Side-chain preferences of a nanobody modelled against Sbal_1871

A helical glutamate, with an aspartate close by on either side, marks the site examined here on the UPF0260 protein Sbal_1871 from Shewanella baltica. The binder is a nanobody. Nothing is tested at the bench: all structures and effects on binding are computed.

Target sequence: MAFWQSKTLAQMSATEWESLCDGCGKCCLNKLIDDETEDLYYTNAACLLLDHQTAGCQHYSDRFTHVPQCTVITIDNIHELTWLPDSCAYRRLAAGRELPSWHPLLTGSKEAMHLAGMSIQGKVVDERRVKDIEDHIVLWPLKDVD

Starting nanobody: EVQLVESGGGVVQPGGSLRLSCAASGFTLSDYNMYWYRQAAGIERELIAAIFSGGGTEYVDSVKGRFTISRDNSENTMYLQMNSLRAEDTGLYYCARLVYEGRGDIIRFTNIWGQGTLVTVSS

Computed backbone of the complex, before any changes:
Amino acid sequence: MAFWQSKTLAQMSATEWESLCDGCGKCCLNKLIDDETEDLYYTNAACLLLDHQTAGCQHYSDRFTHVPQCTVITIDNIHELTWLPDSCAYRRLAAGRELPSWHPLLTGSKEAMHLAGMSIQGKVVDERRVKDIEDHIVLWPLKDVD
Amino acid sequence: EVQLVESGGGVVQPGGSLRLSCAASGFTLSDYNMYWYRQAAGIERELIAAIFSGGGTEYVDSVKGRFTISRDNSENTMYLQMNSLRAEDTGLYYCARLVYEGRGDIIRFTNIWGQGTLVTVSS
Repeated sequence: MAFWQSKTLAQMSATEWESLCDGCGKCCLNKLIDDETEDLYYTNAACLLLDHQTAGCQHYSDRFTHVPQCTVITIDNIHELTWLPDSCAYRRLAAGRELPSWHPLLTGSKEAMHLAGMSIQGKVVDERRVKDIEDHIVLWPLKDVD
Repeated sequence: EVQLVESGGGVVQPGGSLRLSCAASGFTLSDYNMYWYRQAAGIERELIAAIFSGGGTEYVDSVKGRFTISRDNSENTMYLQMNSLRAEDTGLYYCARLVYEGRGDIIRFTNIWGQGTLVTVSS
């Protein structure tokens, strides 16, 4: 059995934990969240560090130097991050669900994820070029997954 | 005084159609993005459709191809045409407009809501 099937989230090593990330880039999009209801809109306005082709963070290891408010997903906070997309492996595994069939751990690369339309690849703009964030609201990050 | 009023809900058989209306007062509807939400029996409300101030539309996959959002600027009213209705479309339908300020990774907002209109798909 693969480690994500045989281990609890708490039992995973740091390397195993980091490998759960599919690299989709959705969590790096600007979001609008209702103060009271937690209703959520995603936008296509991407964090300035996000590579629009690879969907990867250009400064992952030192990202807090550039973006101090960047979120780290941990075993301690995962249940509080209600804005994570349904496709996110951390959210799915915390809820007892399986990895999506296109997940890089299952397929060996990000290619199936990109082809399935499950990443930010080619769908975003740099947040610094946004004039009015509401014009950038998109629905595709909310897409339900298998 | 900003107000949204939904209407047009009712009971319909599976496969049937309904047209919902959202009448706006206190603002010009076409100047804003407008949204349709629904809340089924359960606790989570879901965004289902948007019409942007520029006229573009977007839908979640579960309603794409079956629902059409539109607006009539002379009536200051937004519509949701719902075709091929299914039991899982049953719920309370709301129109909404966002109110927000600021920029960044997470932007806090509130909705201006209508009171909702009930759609029941079943016998």

Numbering is sequential along each chain and follows no antibody scheme. In the starting model, the binder's CDR3 pairs backbone to backbone with the target strand at K31 and I33, while CDR1 meets the glutamate, E134. The framework reaches target D39, Y41, L139 and K143. Each variant is built from, and compared with, the best design so far, called the baseline. Mutated residues always belong to the binder, and their partners to the target.

1. F52Y alters a CDR2 ring resting on target I137, and L98F a CDR3 leucine lying against Y41. The prediction is essentially unchanged, so the baseline stays. In a shifted pose, Y52 only grazes D135, while F98 meets L32 and E134. One set of contacts appears to be traded for another of similar worth.

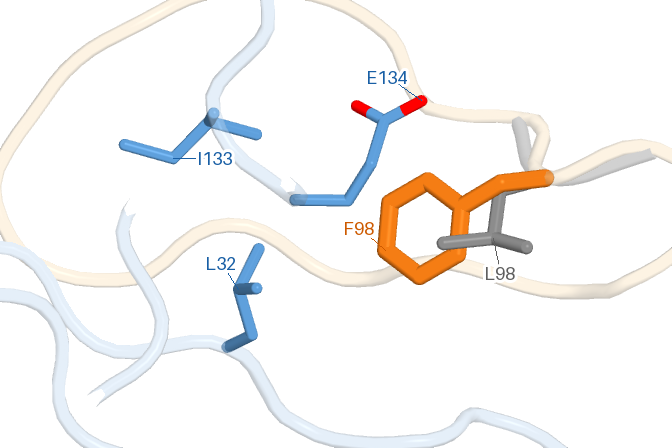
L98F near target L32, I133 and E134, with the old binder laid onto the new pose; the old side chain is gray, the new one orange and target residues blue. The close-ups each come from a single predicted structure, whose polar contacts are dashed; some don't hold up in repeat predictions, and the text doesn't count them.

2. L98M replaces the same leucine on target Y41, and R103M removes a CDR3 arginine hydrogen-bonded to the backbone of E127 and V130. Predicted affinity holds level, and neither mutation is kept. M98 lies against E134, and M103 against V130 and I133, so nonpolar contact may offset the lost hydrogen bonds.

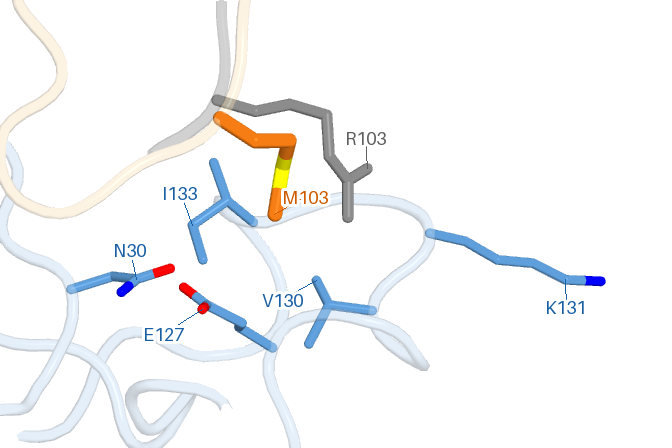
R103M beside target E127, V130 and I133.

3. In CDR3, D105F replaces an aspartate salt-bridged to target K31, and N111R an asparagine that merely brushes D34, D39 and Y41. The calculation favors this variant, which becomes the baseline. As the pose shifts, F105 keeps the backbone bond to K31 and settles among C28, C47, V67, Q69 and C70, while R111 forms a salt bridge with D34. Covering a largely nonpolar patch and pairing with a carboxylate could both help, but their shares cannot be separated.

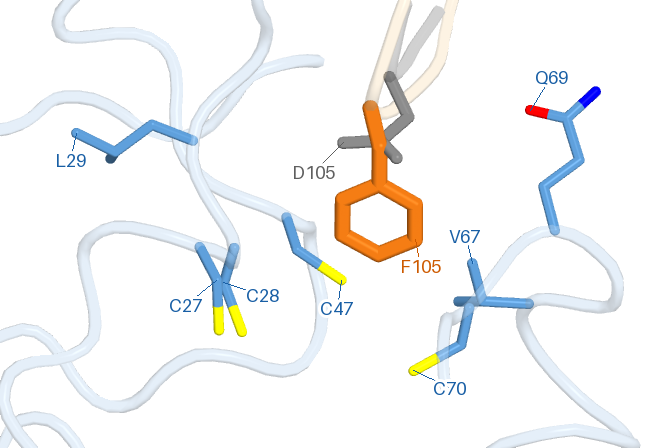
D105F among target C28, C47, V67, Q69 and C70.

4. Y35K changes a CDR1 tyrosine hydrogen-bonded to target E134, and T110K a CDR3 threonine at the fringe of E36. The variant ties with the baseline in the prediction and is set aside. K35 forms a salt bridge with E134, probably exchanging one adequate polar contact for another, while K110 scarcely reaches D35 and E36.

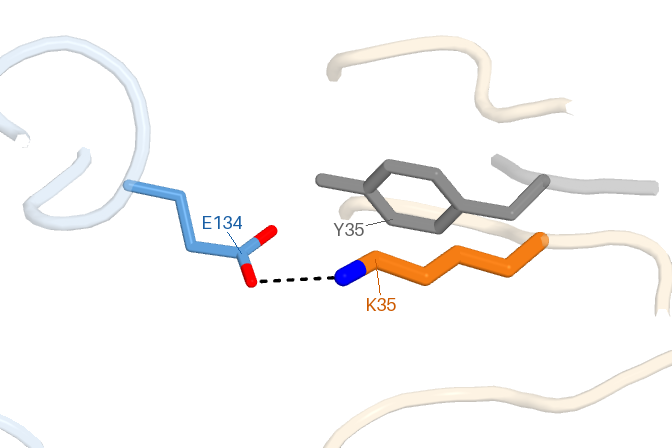
Y35K facing target E134.

5. F105I removes the ring from the patch around target C28, C47 and C70, and I107E puts an acid in place of a CDR3 isoleucine resting on L32. Predicted affinity falls, and the baseline stands. I105 reaches only C28 and Q69 within the patch, and E107 loses the packing on L32. Both retain their backbone pairing, which points to poorer side-chain packing or the added negative charge as the cost.

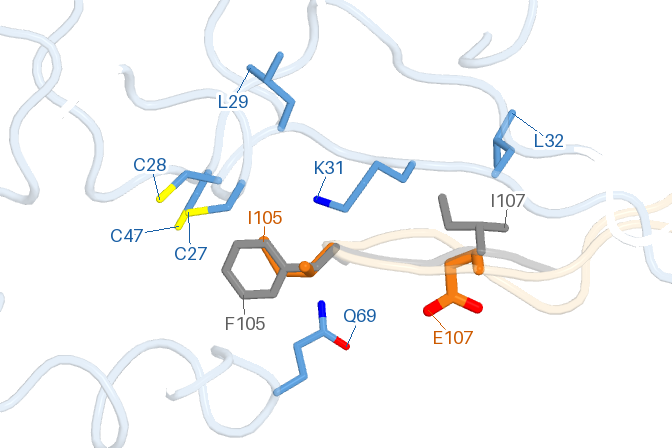
F105I and I107E with target C28, K31, L32 and Q69.

6. Y100M replaces a CDR3 tyrosine that hydrogen-bonds to target D132 and E134 and leans on I133 and E134. G104N changes a glycine whose backbone bonds to N30. The pair probably comes out behind in the prediction and is dropped. N104 preserves the backbone bond, and M100 contacts L32, I133 and E134 without hydrogen bonding. Binder Y35 and R103 also lose hydrogen bonds, so any penalty may be spread over several positions.

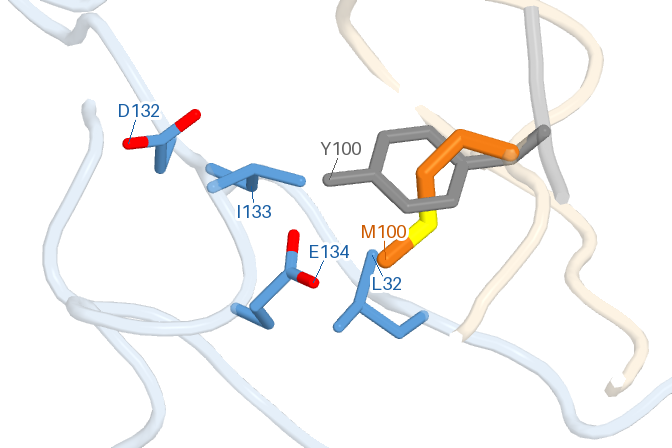
Y100M beside target L32, D132, I133 and E134.

7. I107M and F109M alter the paired stretch of CDR3, where I107 touches target L32 and F109 covers L32, I33, D34 and Y41. The modelled interface deteriorates, and both are discarded. The backbone bonds survive and M107 adds contact with I133, but M109 no longer packs against I33. Flexible methionines may fit this strand less snugly than a branched side chain and a rigid ring.

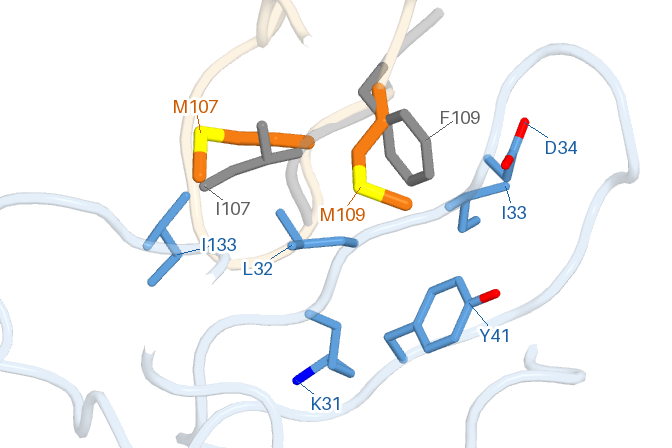
F109M and I107M along target K31 to D34, with Y41 and I133.

8. Y100F deletes the hydroxyl of the tyrosine bonded to target D132 and E134, while R103Y replaces the arginine reaching the backbone of E127 and V130. The calculation shows no clear preference, leaving the baseline in place. F100 lies against L32, I133 and E134, and Y103 finds no lasting partner. The hydrogen bonds of both old side chains therefore seem dispensable.

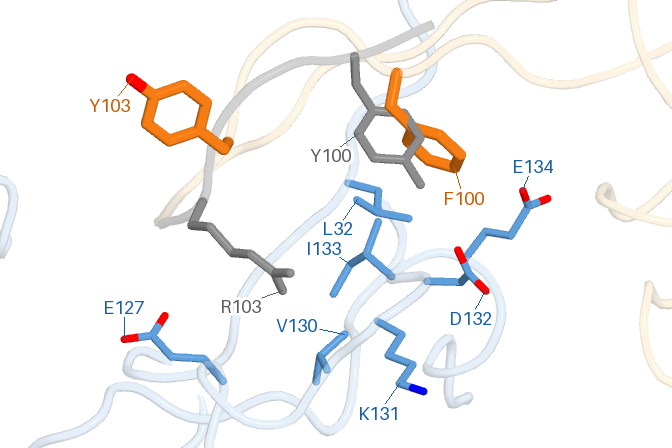
Y100F and R103Y near target L32, E127, V130, I133 and E134.

9. F105N takes the ring off the target's cysteine-rich patch, and R111N removes the arginine paired with D34. This variant is disfavored by the calculation and is not kept. N105 hydrogen-bonds to K31 but leaves the patch uncovered, and N111 makes only glancing contacts. The likely cause is the loss of both interactions introduced in variant 3.

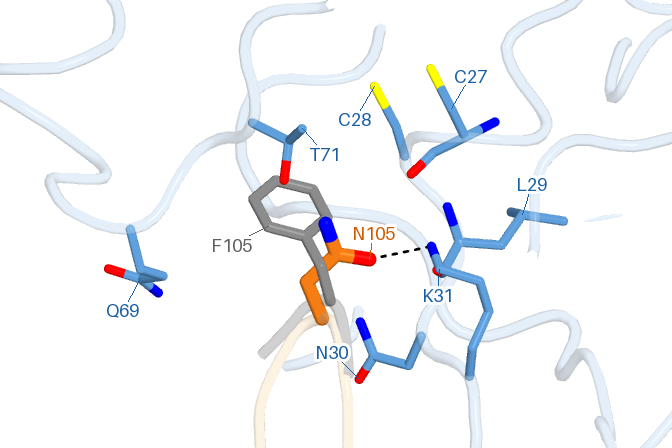
F105N with target C28, K31 and Q69.

10. N33H changes a CDR1 asparagine bonded to target D135, and Y100K the tyrosine contacting D132, I133 and E134. Predicted affinity hardly moves, so the baseline is retained. H33 hydrogen-bonds to D132, E134 and D135, and K100 forms a salt bridge with E134 while still touching I133. Binder R103 loses its bonds, but the contacts do not clearly explain why the richer polar network brings no gain.

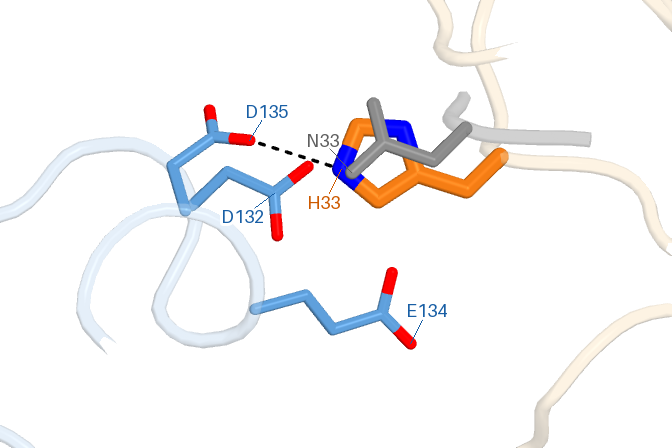
N33H facing target D132, E134 and D135.

11. F52R and G56R place arginines in CDR2, where F52 now only skims target D135 and G56 has no stable contact. Predicted affinity rises, and both mutations enter the baseline. R52 forms salt bridges with D132, E134 and D135, and R56 with D135, although binder R103 lets go of the target backbone. A previously idle loop now complements the acidic cluster, which plausibly explains the gain.

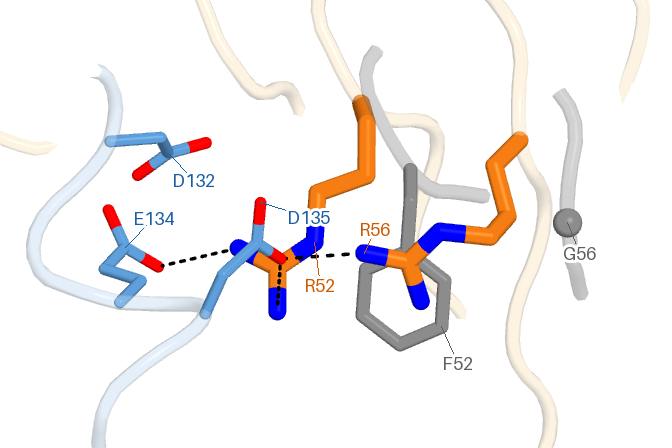
F52R and G56R at target D132, E134 and D135.

12. F105Q replaces the ring on the cysteine-rich patch, and F109R the ring over target L32, I33, D34 and Y41. The variant comes out behind in the prediction and is abandoned. Q105 hydrogen-bonds to T71 and the C27 backbone. R109 forms salt bridges with D34 and E134 but stops packing against L32 and I33, and binder R52 loses its own bridge to E134. The new polar contacts apparently cannot repay the lost aromatic packing.

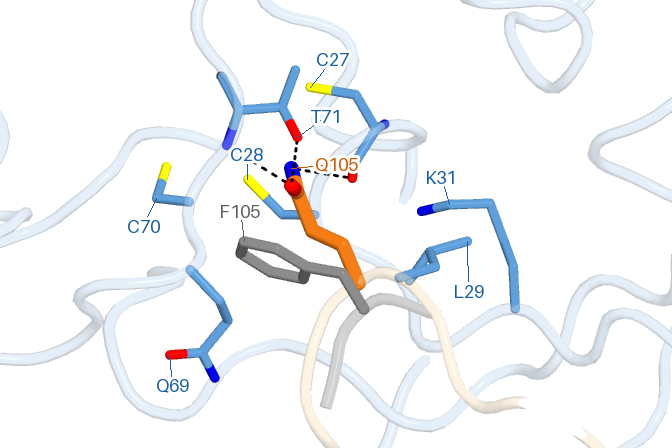
F105Q among target C27, K31, C70 and T71.

13. N33A trims the asparagine now bonded to target D132 and E134, and R111N removes salt bridges to D34 and E36. The calculation disfavors the pair, and the baseline holds. The pose shifts, with A33 contacting E134 and N111 hydrogen-bonding to D34. Binder R52 also parts from D132 and E134, so weaker charge pairing in both acidic regions may be responsible.

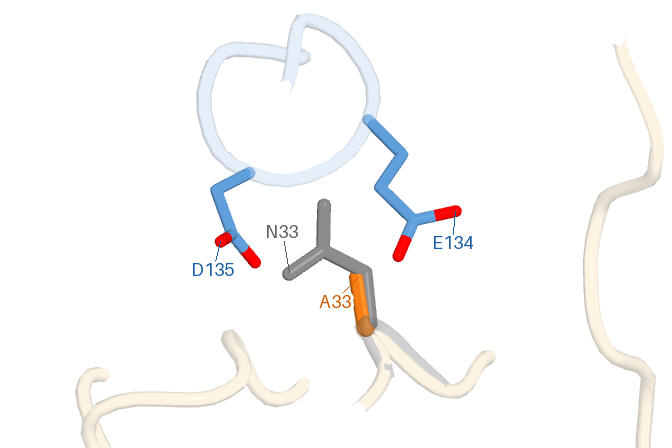
N33A near target E134 and D135, with the old binder laid onto the new pose.

14. R52W and R111N replace two arginines, the first paired with target D132, E134 and D135 and the second with D34 and E36. Predicted affinity falls steeply, and neither is carried forward. W52 barely reaches E134 and I137, N111 offers only a hydrogen bond to D34, and binder R56 loses its bridge to D135. Since variant 13 shares R111N, the larger drop suggests that R52W costs more than N33A.

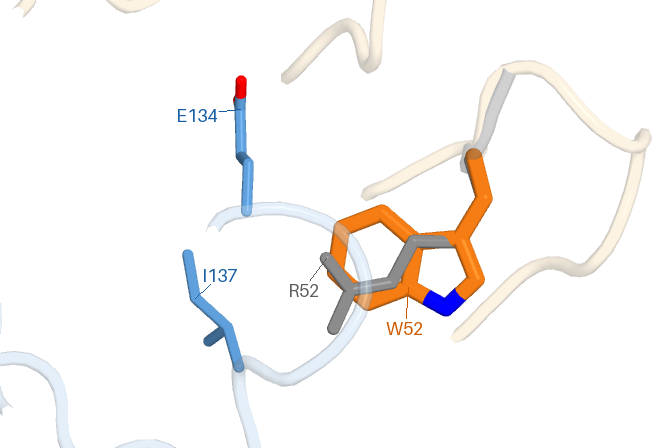
R52W near target E134 and I137, with the old binder laid onto the new pose.

15. R52K substitutes lysine for the arginine facing target D132, E134 and D135, while R103H changes a residue that now lacks a steady partner. The modelled interface is about as good as before, and the baseline is unchanged. K52 reproduces the salt bridges, and H103 touches Q69. Position 52 seems to need positive charge more than arginine's particular shape.

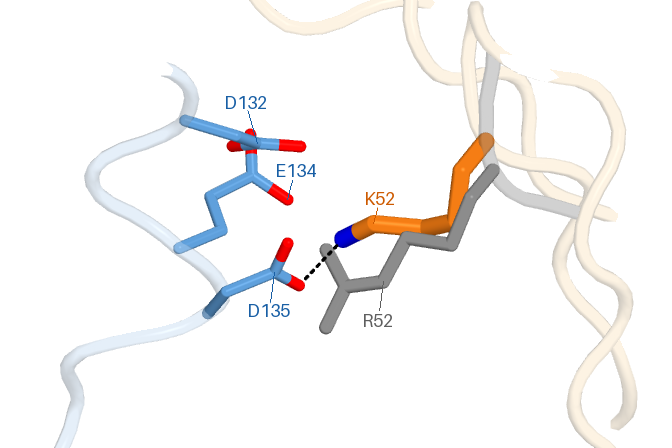
R52K beside target D132, E134 and D135.

16. F105N and R111N recur on the current baseline, replacing the ring on the cysteine-rich patch and the arginine bridging target D34 and E36. Once more the pair comes out behind in the prediction and is dropped. N105 bonds only to K31, and N111 hardly meets D34. The CDR2 arginines do not appear to make these CDR3 contacts redundant, and R52 itself loses its bridges to target D132 and E134.

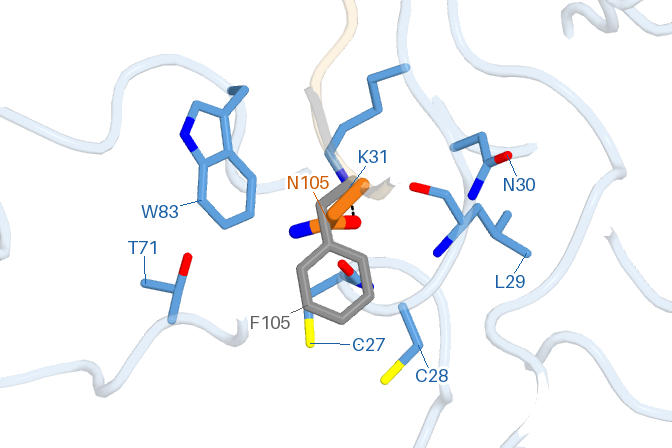
F105N with target C28, K31, T71 and W83.

17. F109N replaces the ring spanning target L32, I33, D34 and Y41, and R111Y the arginine paired with D34 and E36. The modelled interface deteriorates sharply, so the baseline remains. N109 hydrogen-bonds to D34 and the D35 backbone but gives up the hydrophobic packing. Y111 touches D34 and E36 without a charge to match them. Losing nonpolar contact and salt bridges along the same stretch probably accounts for the size of the drop.

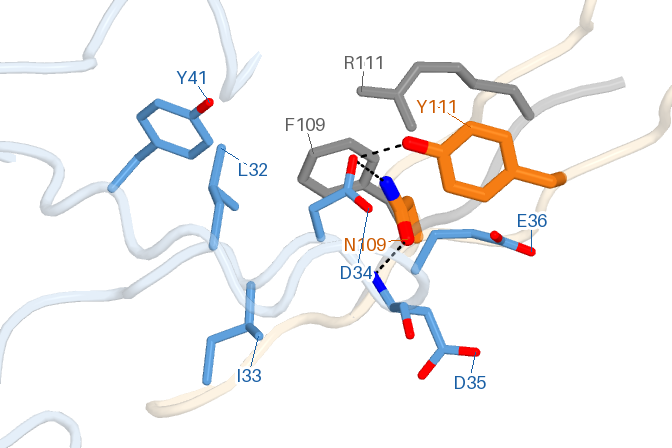
F109N and R111Y along target L32 to E36, with Y41.

18. Y100K changes the tyrosine lying on target L32, I133 and E134, and R111H the arginine bridging D34 and E36. Predicted affinity falls, and the variant is set aside. K100 pairs with E134, H111 makes only a hydrogen bond to E36, and both CDR2 arginines lose salt bridges. Because Y100K is tolerated in variant 10, the mostly uncharged histidine is the likelier cause, though the backgrounds differ.

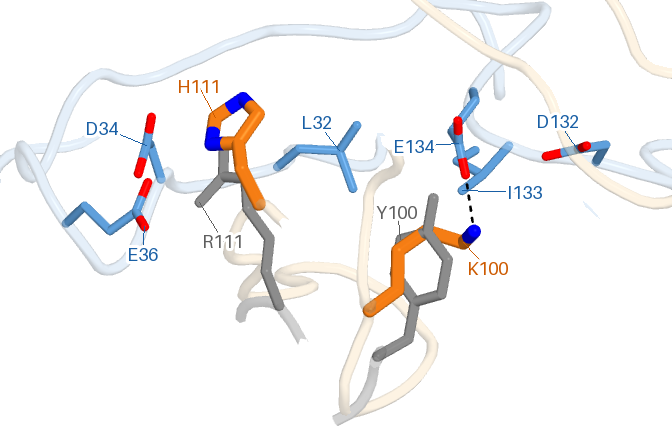
Y100K and R111H with target D34, E36, I133 and E134.

19. L98R and G102R introduce arginines into CDR3, where L98 only grazes target E134 and G102 has no persistent contact. The variant comes out ahead in the prediction and becomes the baseline. R98 lies along E134 and forms a salt bridge with it, and R102 hydrogen-bonds to N30, while binder Y100 gives up its packing on I133 and E134. Both little-used positions gain polar partners, and either could supply the benefit.

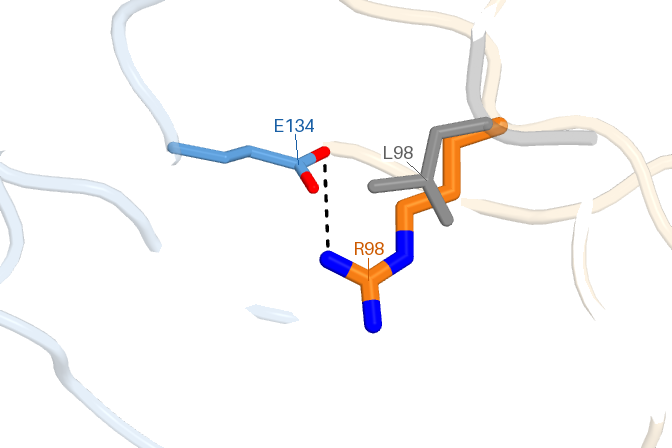
L98R beside target E134.

The best design is variant 19, which carries F52R, G56R, L98R, G102R, D105F and N111R. It comes out far ahead of the starting nanobody in the prediction, and its interface is modelled with confidence.

Final nanobody: EVQLVESGGGVVQPGGSLRLSCAASGFTLSDYNMYWYRQAAGIERELIAAIRSGGRTEYVDSVKGRFTISRDNSENTMYLQMNSLRAEDTGLYYCARRVYERRGFIIRFTRIWGQGTLVTVSS

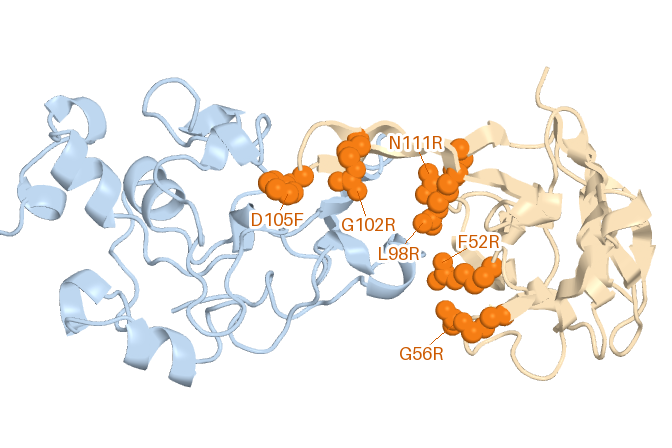
The final complex, with the target pale blue, the binder pale orange and side chains that differ from the start as orange spheres.

The predictions favor a binder whose CDR3 pairs with the target backbone at K31, I33 and D35 and supports that pairing with hydrophobic side chains. Phenylalanine at 105 suits the patch around target C47 and V67, isoleucine at 107 suits L32, and phenylalanine at 109 covers L32 to D34. Around this core, they favor positive charge that reaches the target's acids: arginine or lysine at 52 and arginines at 56 and 98 for the D132, E134 and D135 cluster, and arginine at 111 for D34 and E36. Arginine at 102 adds a hydrogen bond to target N30. Because the mutations come in pairs, these individual roles remain inferences.

Binder positions 100 and 103 tolerate several substitutions, and extra charge is no guarantee of a predicted gain, as the lysines at 35 and 110 show. The changes to avoid are replacing the hydrophobic residues at 105, 107 and 109 with polar or less well-fitting ones, and removing the charge from 52 or 111. Every variant that does so is disfavored by the calculation, even when new hydrogen bonds form.